Engineer: The target is a P-loop containing nucleoside triphosphate hydrolase protein from Basidiomycota.

Target sequence: MVGLPRRIPPADSSPKGIPQNNSPPTLKNISRSLPSKRRIANVKKVLVVASGKGGVGKSTVSANIAMAIGRRPSMKVGLLDLDIFGPSVPKIMGLEGGLQPELTSENALIPIRNHGISCMSIGFLLPSTGTGETPVAWRGMMVMKAVQQLLFDVDWRAANQSQSDSDLDVLVIDMPPGTGDVALSLGQLVEVDGAVIVSTPQDIALIDVSRGVSMFQKVNIPILGTVLNMSNFVCPNCQTPHSIFGSASHFEILSKKVGVDVLGEIPLQLQICKSGDMGRPVVGTDDPFGKIAERCLKALGSL

Starting minibinder: MKIYSFPFFDPPSALLLELLVKEYISEGRSLQEVKDFALADIEEGSEAYRRMREVLERLWELIERE

Computed backbone of the complex, before any changes:
Amino acid sequence: MVGLPRRIPPADSSPKGIPQNNSPPTLKNISRSLPSKRRIANVKKVLVVASGKGGVGKSTVSANIAMAIGRRPSMKVGLLDLDIFGPSVPKIMGLEGGLQPELTSENALIPIRNHGISCMSIGFLLPSTGTGETPVAWRGMMVMKAVQQLLFDVDWRAANQSQSDSDLDVLVIDMPPGTGDVALSLGQLVEVDGAVIVSTPQDIALIDVSRGVSMFQKVNIPILGTVLNMSNFVCPNCQTPHSIFGSASHFEILSKKVGVDVLGEIPLQLQICKSGDMGRPVVGTDDPFGKIAERCLKALGSL
Amino acid sequence: MKIYSFPFFDPPSALLLELLVKEYISEGRSLQEVKDFALADIEEGSEAYRRMREVLERLWELIERE
């Protein structure tokens, strides 16, 4: 642990002509510019999906972007769930049921494949309360340790080992919601090639877009744009979608004032689930996730 | 590939502890250091503390012998 030197307390009333500081200029230049970020091994491009707050459908958007990229020929895609407060990728991708990742001979985590993409989730490393036995609730440093393992100790090539040992073309990371210390820490640890910010059309959601933009600017991550998600307002009892809060064109104007384009919009009617089936792409030629994925890939230089 | 399991202990937590122990061994650190890290937020004297300590010690023994 870094011991803080206790200050030399008394006011020195008379520093005599003997120099007490010896700060050679070269030490400051040398101590300087060591990179603080790491690239994720075996991944060509890293795309993060974030939001300024919870409740905007970020994880659903993340998973559907990843699946849309993965449907393209020759695209190898991973989805990494880092939502430590409520990991939802296992549910969305149909990977619940006590699945555990296996390890390579080099002790790297092997992703689990479904829907044409390779998946890893912090939900595979954190206990599920109420599932019996004596669960251990991880806190603080152990949660951050789990995040570090998921960032750097997953073998993304291992999911393709039956065919070829090729890198992922894109890793989509579902960030924790909000702009708190965990999201900032992730942005400081990892070289990220692009960010997408998910919001809804509420006026409050536009404030949250500004917070997301500010966070990514602080960590020098390029912002590819925003996704306007409208899916969270269908009442399960009355089946009435509430088209809410202002038009999508109003959001586009405000997003341009913040300096970030709108990559696409997810209409409310896309919420209708068939038999609880999750993780399936939107049917038909009007696939908004396909259009968003294409724009992301072009901006990443992957098309 | 080696996967360790322990009766009456949560499998996701056991996997996380396995990864942690393997890291500490590869870095030349000690069993006490990994125990100090992993048990820091768990109440001493609790059953969870005893079970986790036991799993850490067993994992250390098994993995170190590799």
């Amino acid at each position: 642990m870094v011991g803080l030197p206790r200050r030399i307390p008394p006011a020195d009333s008379s520093p005599k002509g003997i120099p007490q500081n010896n700060s050679p200029p070269t030490l400051k230049n040398i101590s300087r510019s060591l990179p603080s970020k790491r690239r994720i091994a075996n991944v060509k491009k890293v795309l993060v999906v974030a939001s300024g707050k919870g409740g905007v459908g970020k994880s659903t958007v993340s998973a559907n972007i990843a699946m849309a990229i993965g449907r393209r020929p020759s695209m190898k895609v991973g989805l990494l769930d880092l939502d430590i407060f409520g990991p939802s990728v296992p549910k969305i991708m149909g990977l619940e049921g006590g699945l555990q990742p296996e390890l390579t001979s080099e002790n790297a985590l092997i992703p689990i494949r479904n829907h044409g993409i390779s998946c890893m989730s912090i939900g595979f490393l954190l206990p599920s309360t109420g599932t019996g036995e004596t669960p251990v609730a991880w806190r603080g440093m152990m949660v951050m340790k789990a995040v570090q393992q998921l960032l750097f100790d997953v073998d993304w090539r291992a999911a393709n080992q039956s065919q070829s040992d090729s890198d992922l073309d894109v890793l989509v990371i579902d960030m924790p919601p909000g702009t708190g210390d965990v999201a900032l820490s992730l942005g400081q640890l990892v070289e990220v090639d692009g960010a997408v910010i998910v919001s809804t059309p509420q006026d409050i959601a536009l404030i949250d877009v500004s917070r997301g933009v500010s966070m990514f600017q602080k960590v020098n991550i390029p912002i590819l744009g925003t996704v306007l998600n409208m899916s969270n307002f269908v009442c399960p009892n009355c089946q009435t979608p509430h088209s809410i809060f202002g038009s999508a064109s109003h959001f586009e104007i405000l997003s341009k004032k913040v300096g970030v384009d709108v990559l696409g919009e997810i209409p409310l009617q896309l919420q209708i689930c068939k038999s609880g089936d999750m993780g399936r792409p939107v049917v038909g030629t009007d696939d908004p996730f396909g259009k968003i994925a294409e724009r992301c890939l072009k901006a990443l230089g992957s098309l | 590939m080696k996967i360790y399991s322990f009766p009456f202990f949560d499998p996701p937590s056991a996997l996380l502890l396995e990864l942690l122990v393997k890291e500490y061994i590869s870095e030349g650190r000690s069993l006490q250091e990994v125990k100090d890290f992993a048990l820091a937020d768990i109440e001493e004297g609790s059953e969870a503390y005893r079970r986790m300590r036991e799993v850490l010690e067993r994992l250390w023994e098994l993995i170190e012998r590799e």

All structures and binding outcomes here are computed, and none is measured.

Binder P11 hydrogen-bonds through its backbone to target Q100, and L19, also in helix 1, rests against target L103, L109 and Q149. How does P11S with L19H affect the bound state?

Analyst: It is predicted to be greatly destabilised, with no reliable pose. Polar histidine may suit the leucine patch poorly, but either substitution could be responsible.

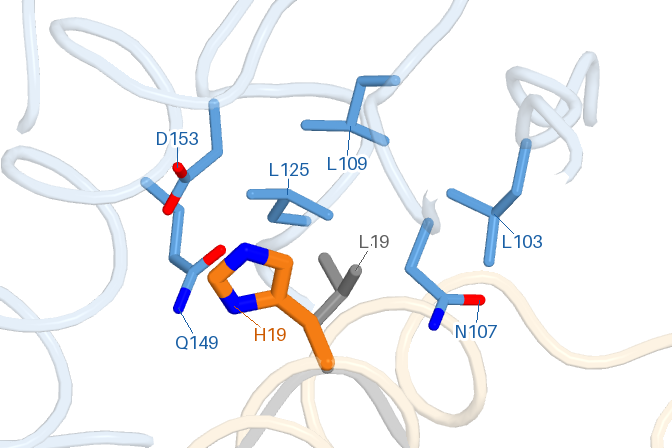
L19H is overlaid on the earlier pose, old side chain gray and new orange, with target residues including L103, L109 and Q149 in blue. Dashes in these pictures mark polar contacts in a single prediction; a bond that most other predictions lack is treated as absent in the text.

Engineer: Binder S13, in helix 1, touches and hydrogen-bonds to target W138. Is S13I predicted to improve on the baseline?

Analyst: No, it is a large step backward, leaving the pose uncertain. Isoleucine lacks the hydroxyl and probably crowds the tryptophan.

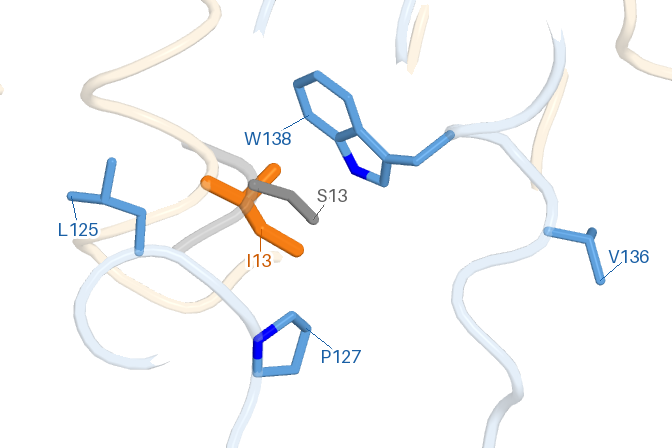
S13I is shown with target L125, P127, V136 and W138.

Engineer: Binder F37, in helix 2, lies against target M141, M142 and K145. What happens to predicted binding with F37L?

Analyst: It likely drops sharply, and no convincing pose emerges. Leucine is still hydrophobic, so the methionines may need the ring's reach and flat face.

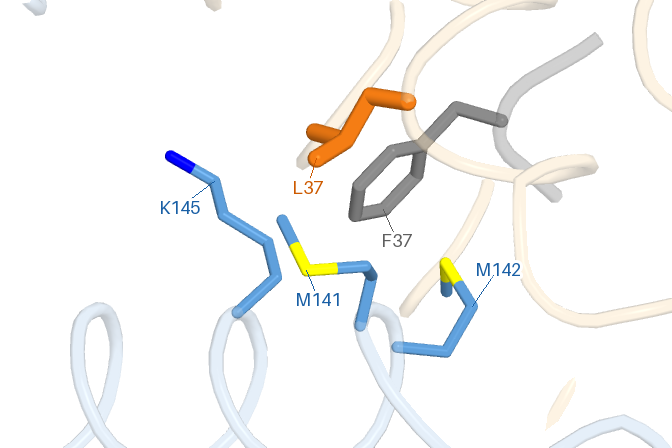
F37L is shown with target M141, M142 and K145.

Engineer: Binder L16, in helix 1, contacts target W138, M142 and A146. If we make L16F, do we lose predicted affinity?

Analyst: No, predicted affinity is roughly kept, and the baseline stays. The ring also reaches target L125, L126, K145 and Q149, but binder E23 loses its hydrogen bond to Q149, perhaps offsetting the added packing.

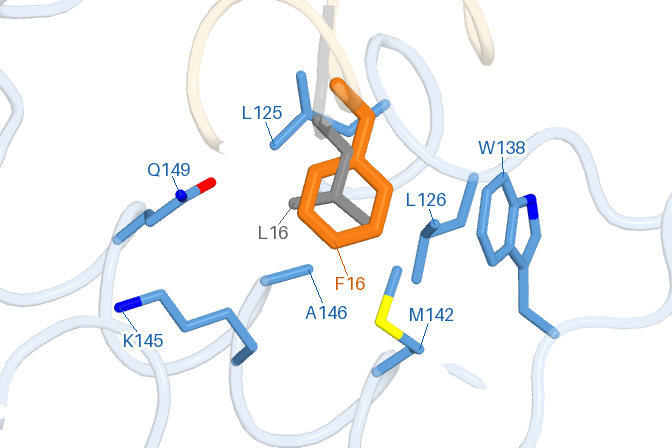
L16F appears among target residues including W138, M142 and Q149.

Engineer: Binder loop residue F8 grazes target E133, and L17 in helix 1 leans on target W138. How does F8Y with L17F affect the bound state?

Analyst: It is essentially unaltered in the prediction, so neither is kept. Y8 settles against target E133 and F17 adds target M142, while binder R51 loses its hydrogen bond to target T134. The extra bulk seems merely tolerated.

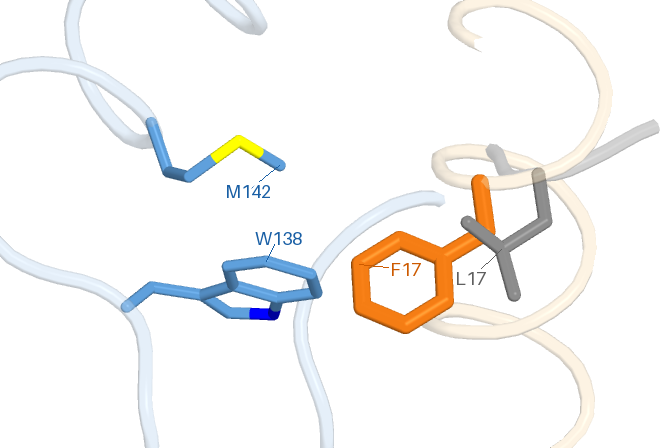
L17F is shown with target W138 and M142.

Engineer: In helix 1, binder P12 touches target L125 and L126, and L20 touches target M142 and K145. Is P12D with L20I a predicted improvement?

Analyst: No, a step backward, without a dependable pose. Charge beside leucines could be costly, as could a beta-branched residue in the helix.

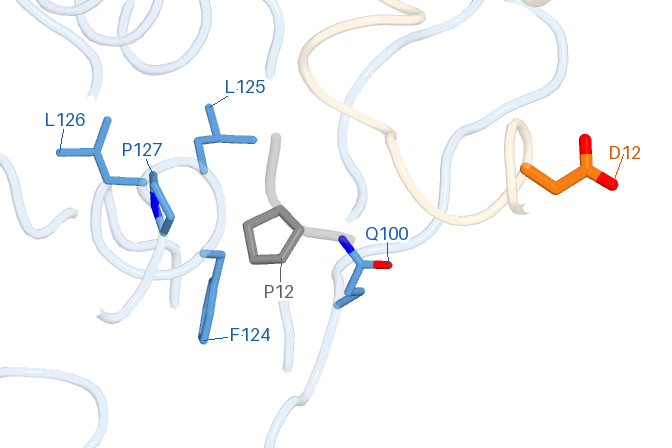
P12D is overlaid on the earlier pose near target F124, L125 and L126.

Engineer: Binder P11 bonds to target Q100, and P12 meets target L125 and L126. What happens to predicted binding with P11H and P12H?

Analyst: It likely goes down, and the placement becomes unclear. The prolines may hold the start of helix 1 in a shape that histidines cannot.

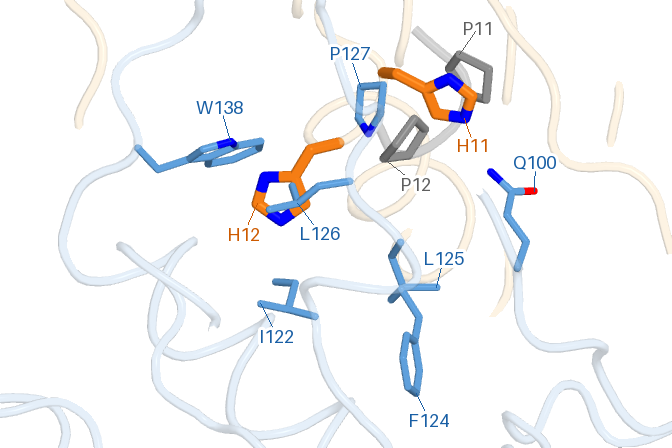
P11H and P12H appear near target Q100, L125 and L126.

Engineer: Binder D41, in the loop after helix 2, only brushes target R139 and G140. Does D41E cost predicted affinity?

Analyst: No, predicted affinity rises, and this variant becomes the baseline. E41 lies against target R139 and M141, probably thanks to its longer reach. Elsewhere, binder M1 gains a backbone hydrogen bond with target L103, while binder P11 and R51 lose their hydrogen bonds to the target.

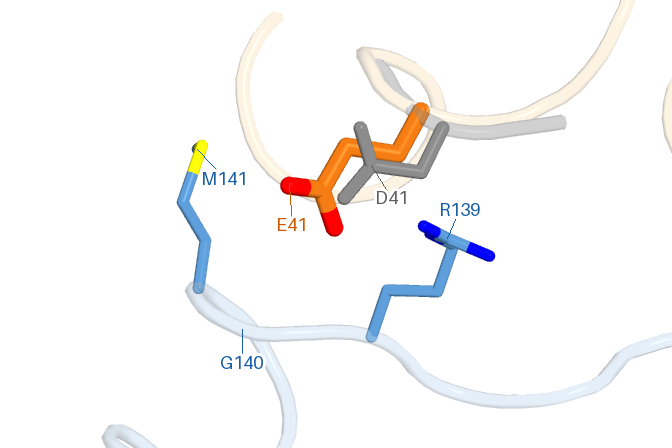
D41E is shown with target R139, G140 and M141.

Engineer: Besides that backbone bond, binder M1 touches target L103, T104 and S105. How does M1E affect the bound state?

Analyst: It is predicted to be strongly destabilised, with no trustworthy pose. A negative charge may be unwelcome beside hydrophobic target L103.

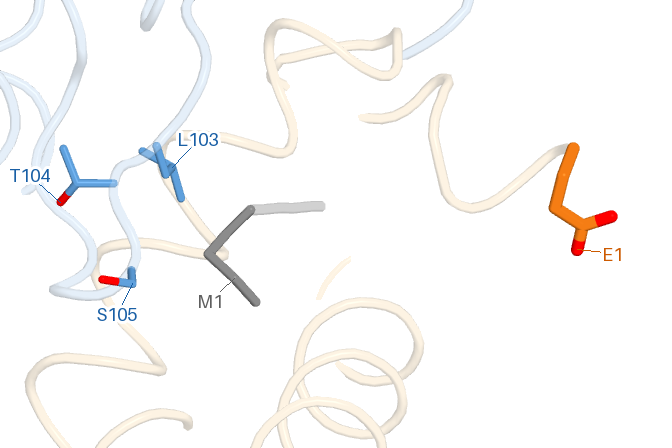
M1E is overlaid on the earlier pose beside target L103, T104 and S105.

Engineer: Binder S13 still hydrogen-bonds to target W138. Is S13F predicted to beat the baseline?

Analyst: No, it falls far behind and finds no settled placement. As with isoleucine, the result suggests this spot needs a small hydrogen-bonding side chain.

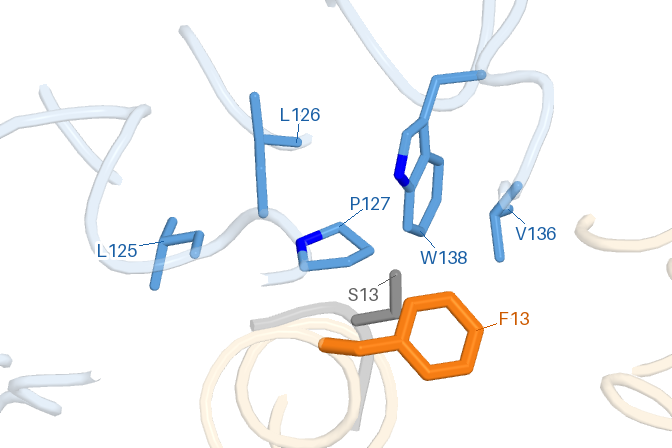
S13F appears near target L125, V136 and W138.

Engineer: Binder M1 holds the target's L103 loop, while R51 in helix 3 now has no consistent contact. What happens to predicted binding with M1D and R51N?

Analyst: It likely falls steeply. Neither new residue keeps a steady contact, the pose shifts, and binder I3, P12 and L15 lose some packing. The resemblance to M1E implicates the acid, though R51N may contribute.

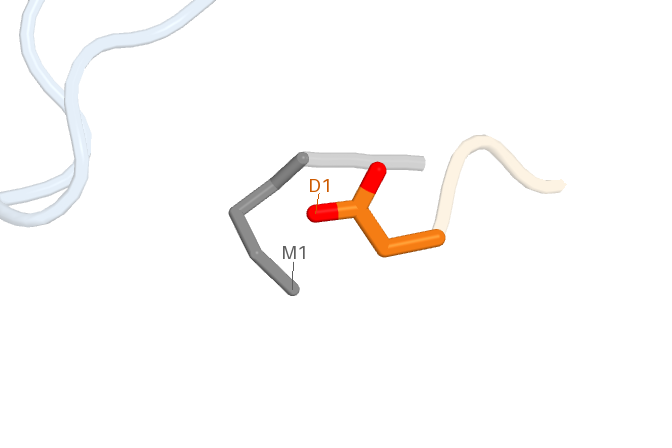
M1D is shown with the old binder overlaid on the new pose.

Engineer: Binder F37 covers target M141, M142 and K145, and loop residue I42 skims target V136 and W138. With F37S and I42T, do we lose predicted affinity?

Analyst: Yes, predicted affinity falls greatly, and the pose is unresolved. Losing the ring is a plausible cause given F37L, but the effect of I42T is not isolated.

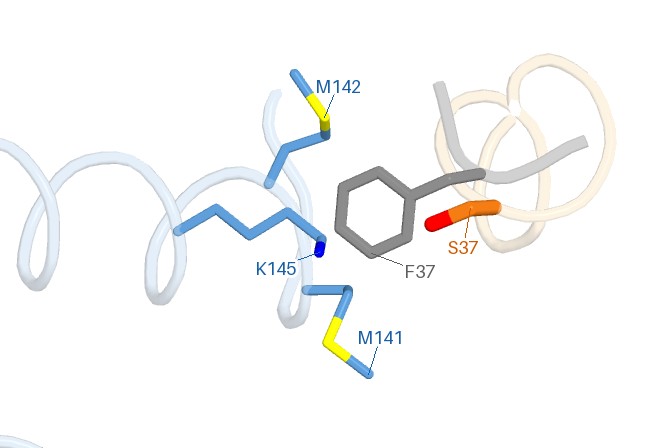
F37S is shown with target M141, M142 and K145.

Engineer: Binder M1 lies along target L103 to S105, and F8 hardly reaches target E133. How does M1G with F8G affect the bound state?

Analyst: It is predicted to be stabilised, and both join the baseline. G1 makes backbone hydrogen bonds with target L103 and T104, G8 grazes target E133 and T134, and binder P11 regains its bond to target Q100. Flexibility from either glycine may help the loop settle.

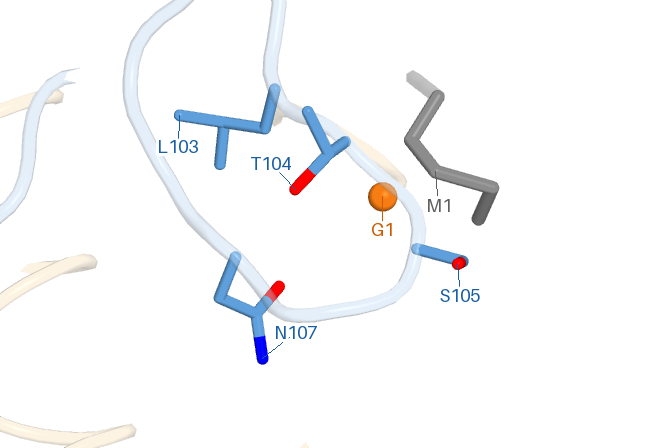
M1G is shown with target L103, T104, S105 and N107.

Engineer: Binder K22, in helix 1, hydrogen-bonds to target N107, and M52, in helix 3, touches target V136 and W138. Is K22R with M52V a predicted improvement?

Analyst: Yes, and both carry forward. R22 keeps the bond and adds packing against target L103, while V52 keeps methionine's partners. Binder I42 now meets target W138, and binder I3 and P11 rest on target Q100, although G1 loses its bond to target T104. Arginine's reach or valine's compactness may allow a closer fit.

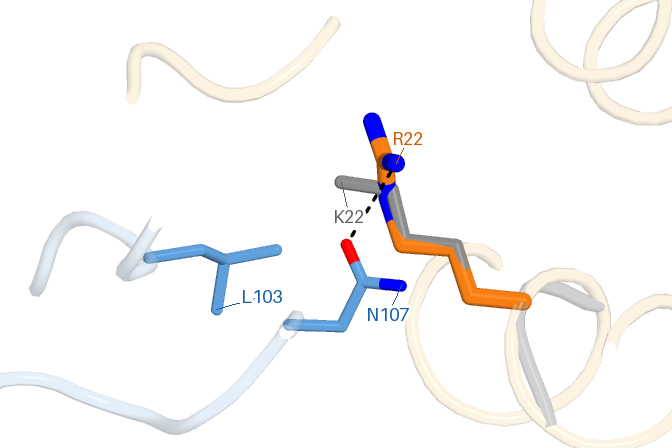
K22R appears beside target L103 and N107, with the old binder overlaid on the new pose.

Engineer: Binder loop residue K2 has no stable contact, while E41 now lies along target R139 to M141, hydrogen-bonding to the backbone of G140 and M141. What happens to predicted binding with K2H and E41Y?

Analyst: It likely declines, so neither is kept. H2 only brushes target L103. Y41 touches target R139 and M141 and makes a backbone hydrogen bond to R139, but glutamate's bonds are gone, which may explain the loss.

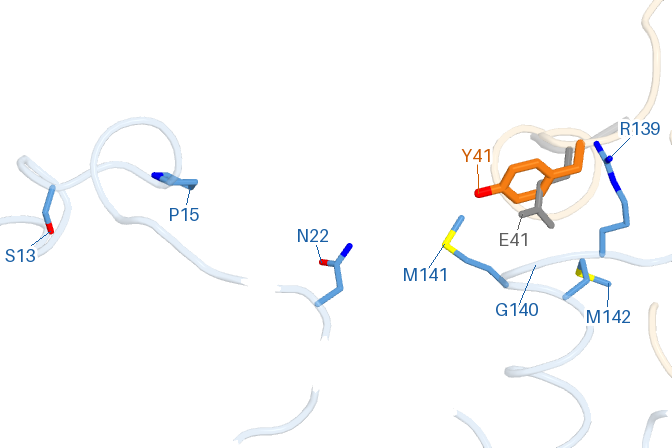
E41Y appears near target R139, G140, M141 and M142.

Engineer: Binder loop residue F9 rests on target V136, and P12 now spans target F124 to P127. Do F9S and P12M cost predicted affinity?

Analyst: Yes, predicted affinity falls sharply. S9 merely grazes target E133, M12 touches target I122 and L126, and binder L16 and L19 lose target L125. Either substitution could be loosening the hydrophobic packing.

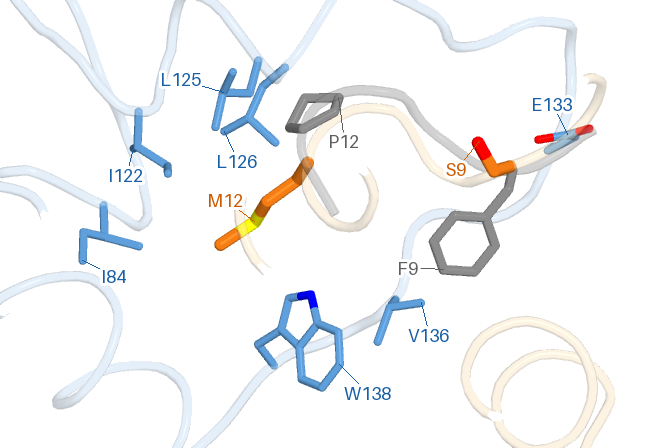
P12M and F9S appear near target I122, L126, E133 and V136.

Engineer: Which design ranks best overall?

Analyst: The variant carrying M1G, F8G, K22R, D41E and M52V ranks far above the start, with a confidently predicted interface.

Its sequence: GKIYSFPGFDPPSALLLELLVREYISEGRSLQEVKDFALAEIEEGSEAYRRVREVLERLWELIERE

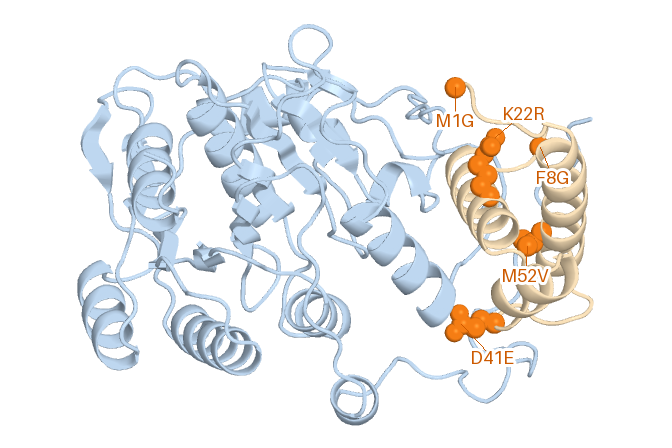
The whole complex shows the target in pale blue, the binder in pale orange and side chains that differ from the start as orange spheres.

Engineer: What does this target want from a binder?

Analyst: The predictions favor a hydrophobic face on helix 1, with binder P12, L15, L16, L17, L19 and L20 covering target L103, L125, W138 and M142. Within it, they favor small, polar S13 against target W138. Binder F37 supplies a ring for target M141 and M142, while binder F9 and V52 cover target V136.

At the edges, they favor polar links: binder E41 to the backbone of target G140 and M141, R22 to target N107, E23 to target K145, and the G1 backbone to target L103.

They disfavor acids at binder position 1, bulky hydrophobes at 13 and loss of the ring at 37. Replacing P11, P12 or L19 also looks risky, though that evidence comes only from paired substitutions. Phenylalanine at 16 or 17 appears tolerated, but its added contacts bring no clear predicted gain.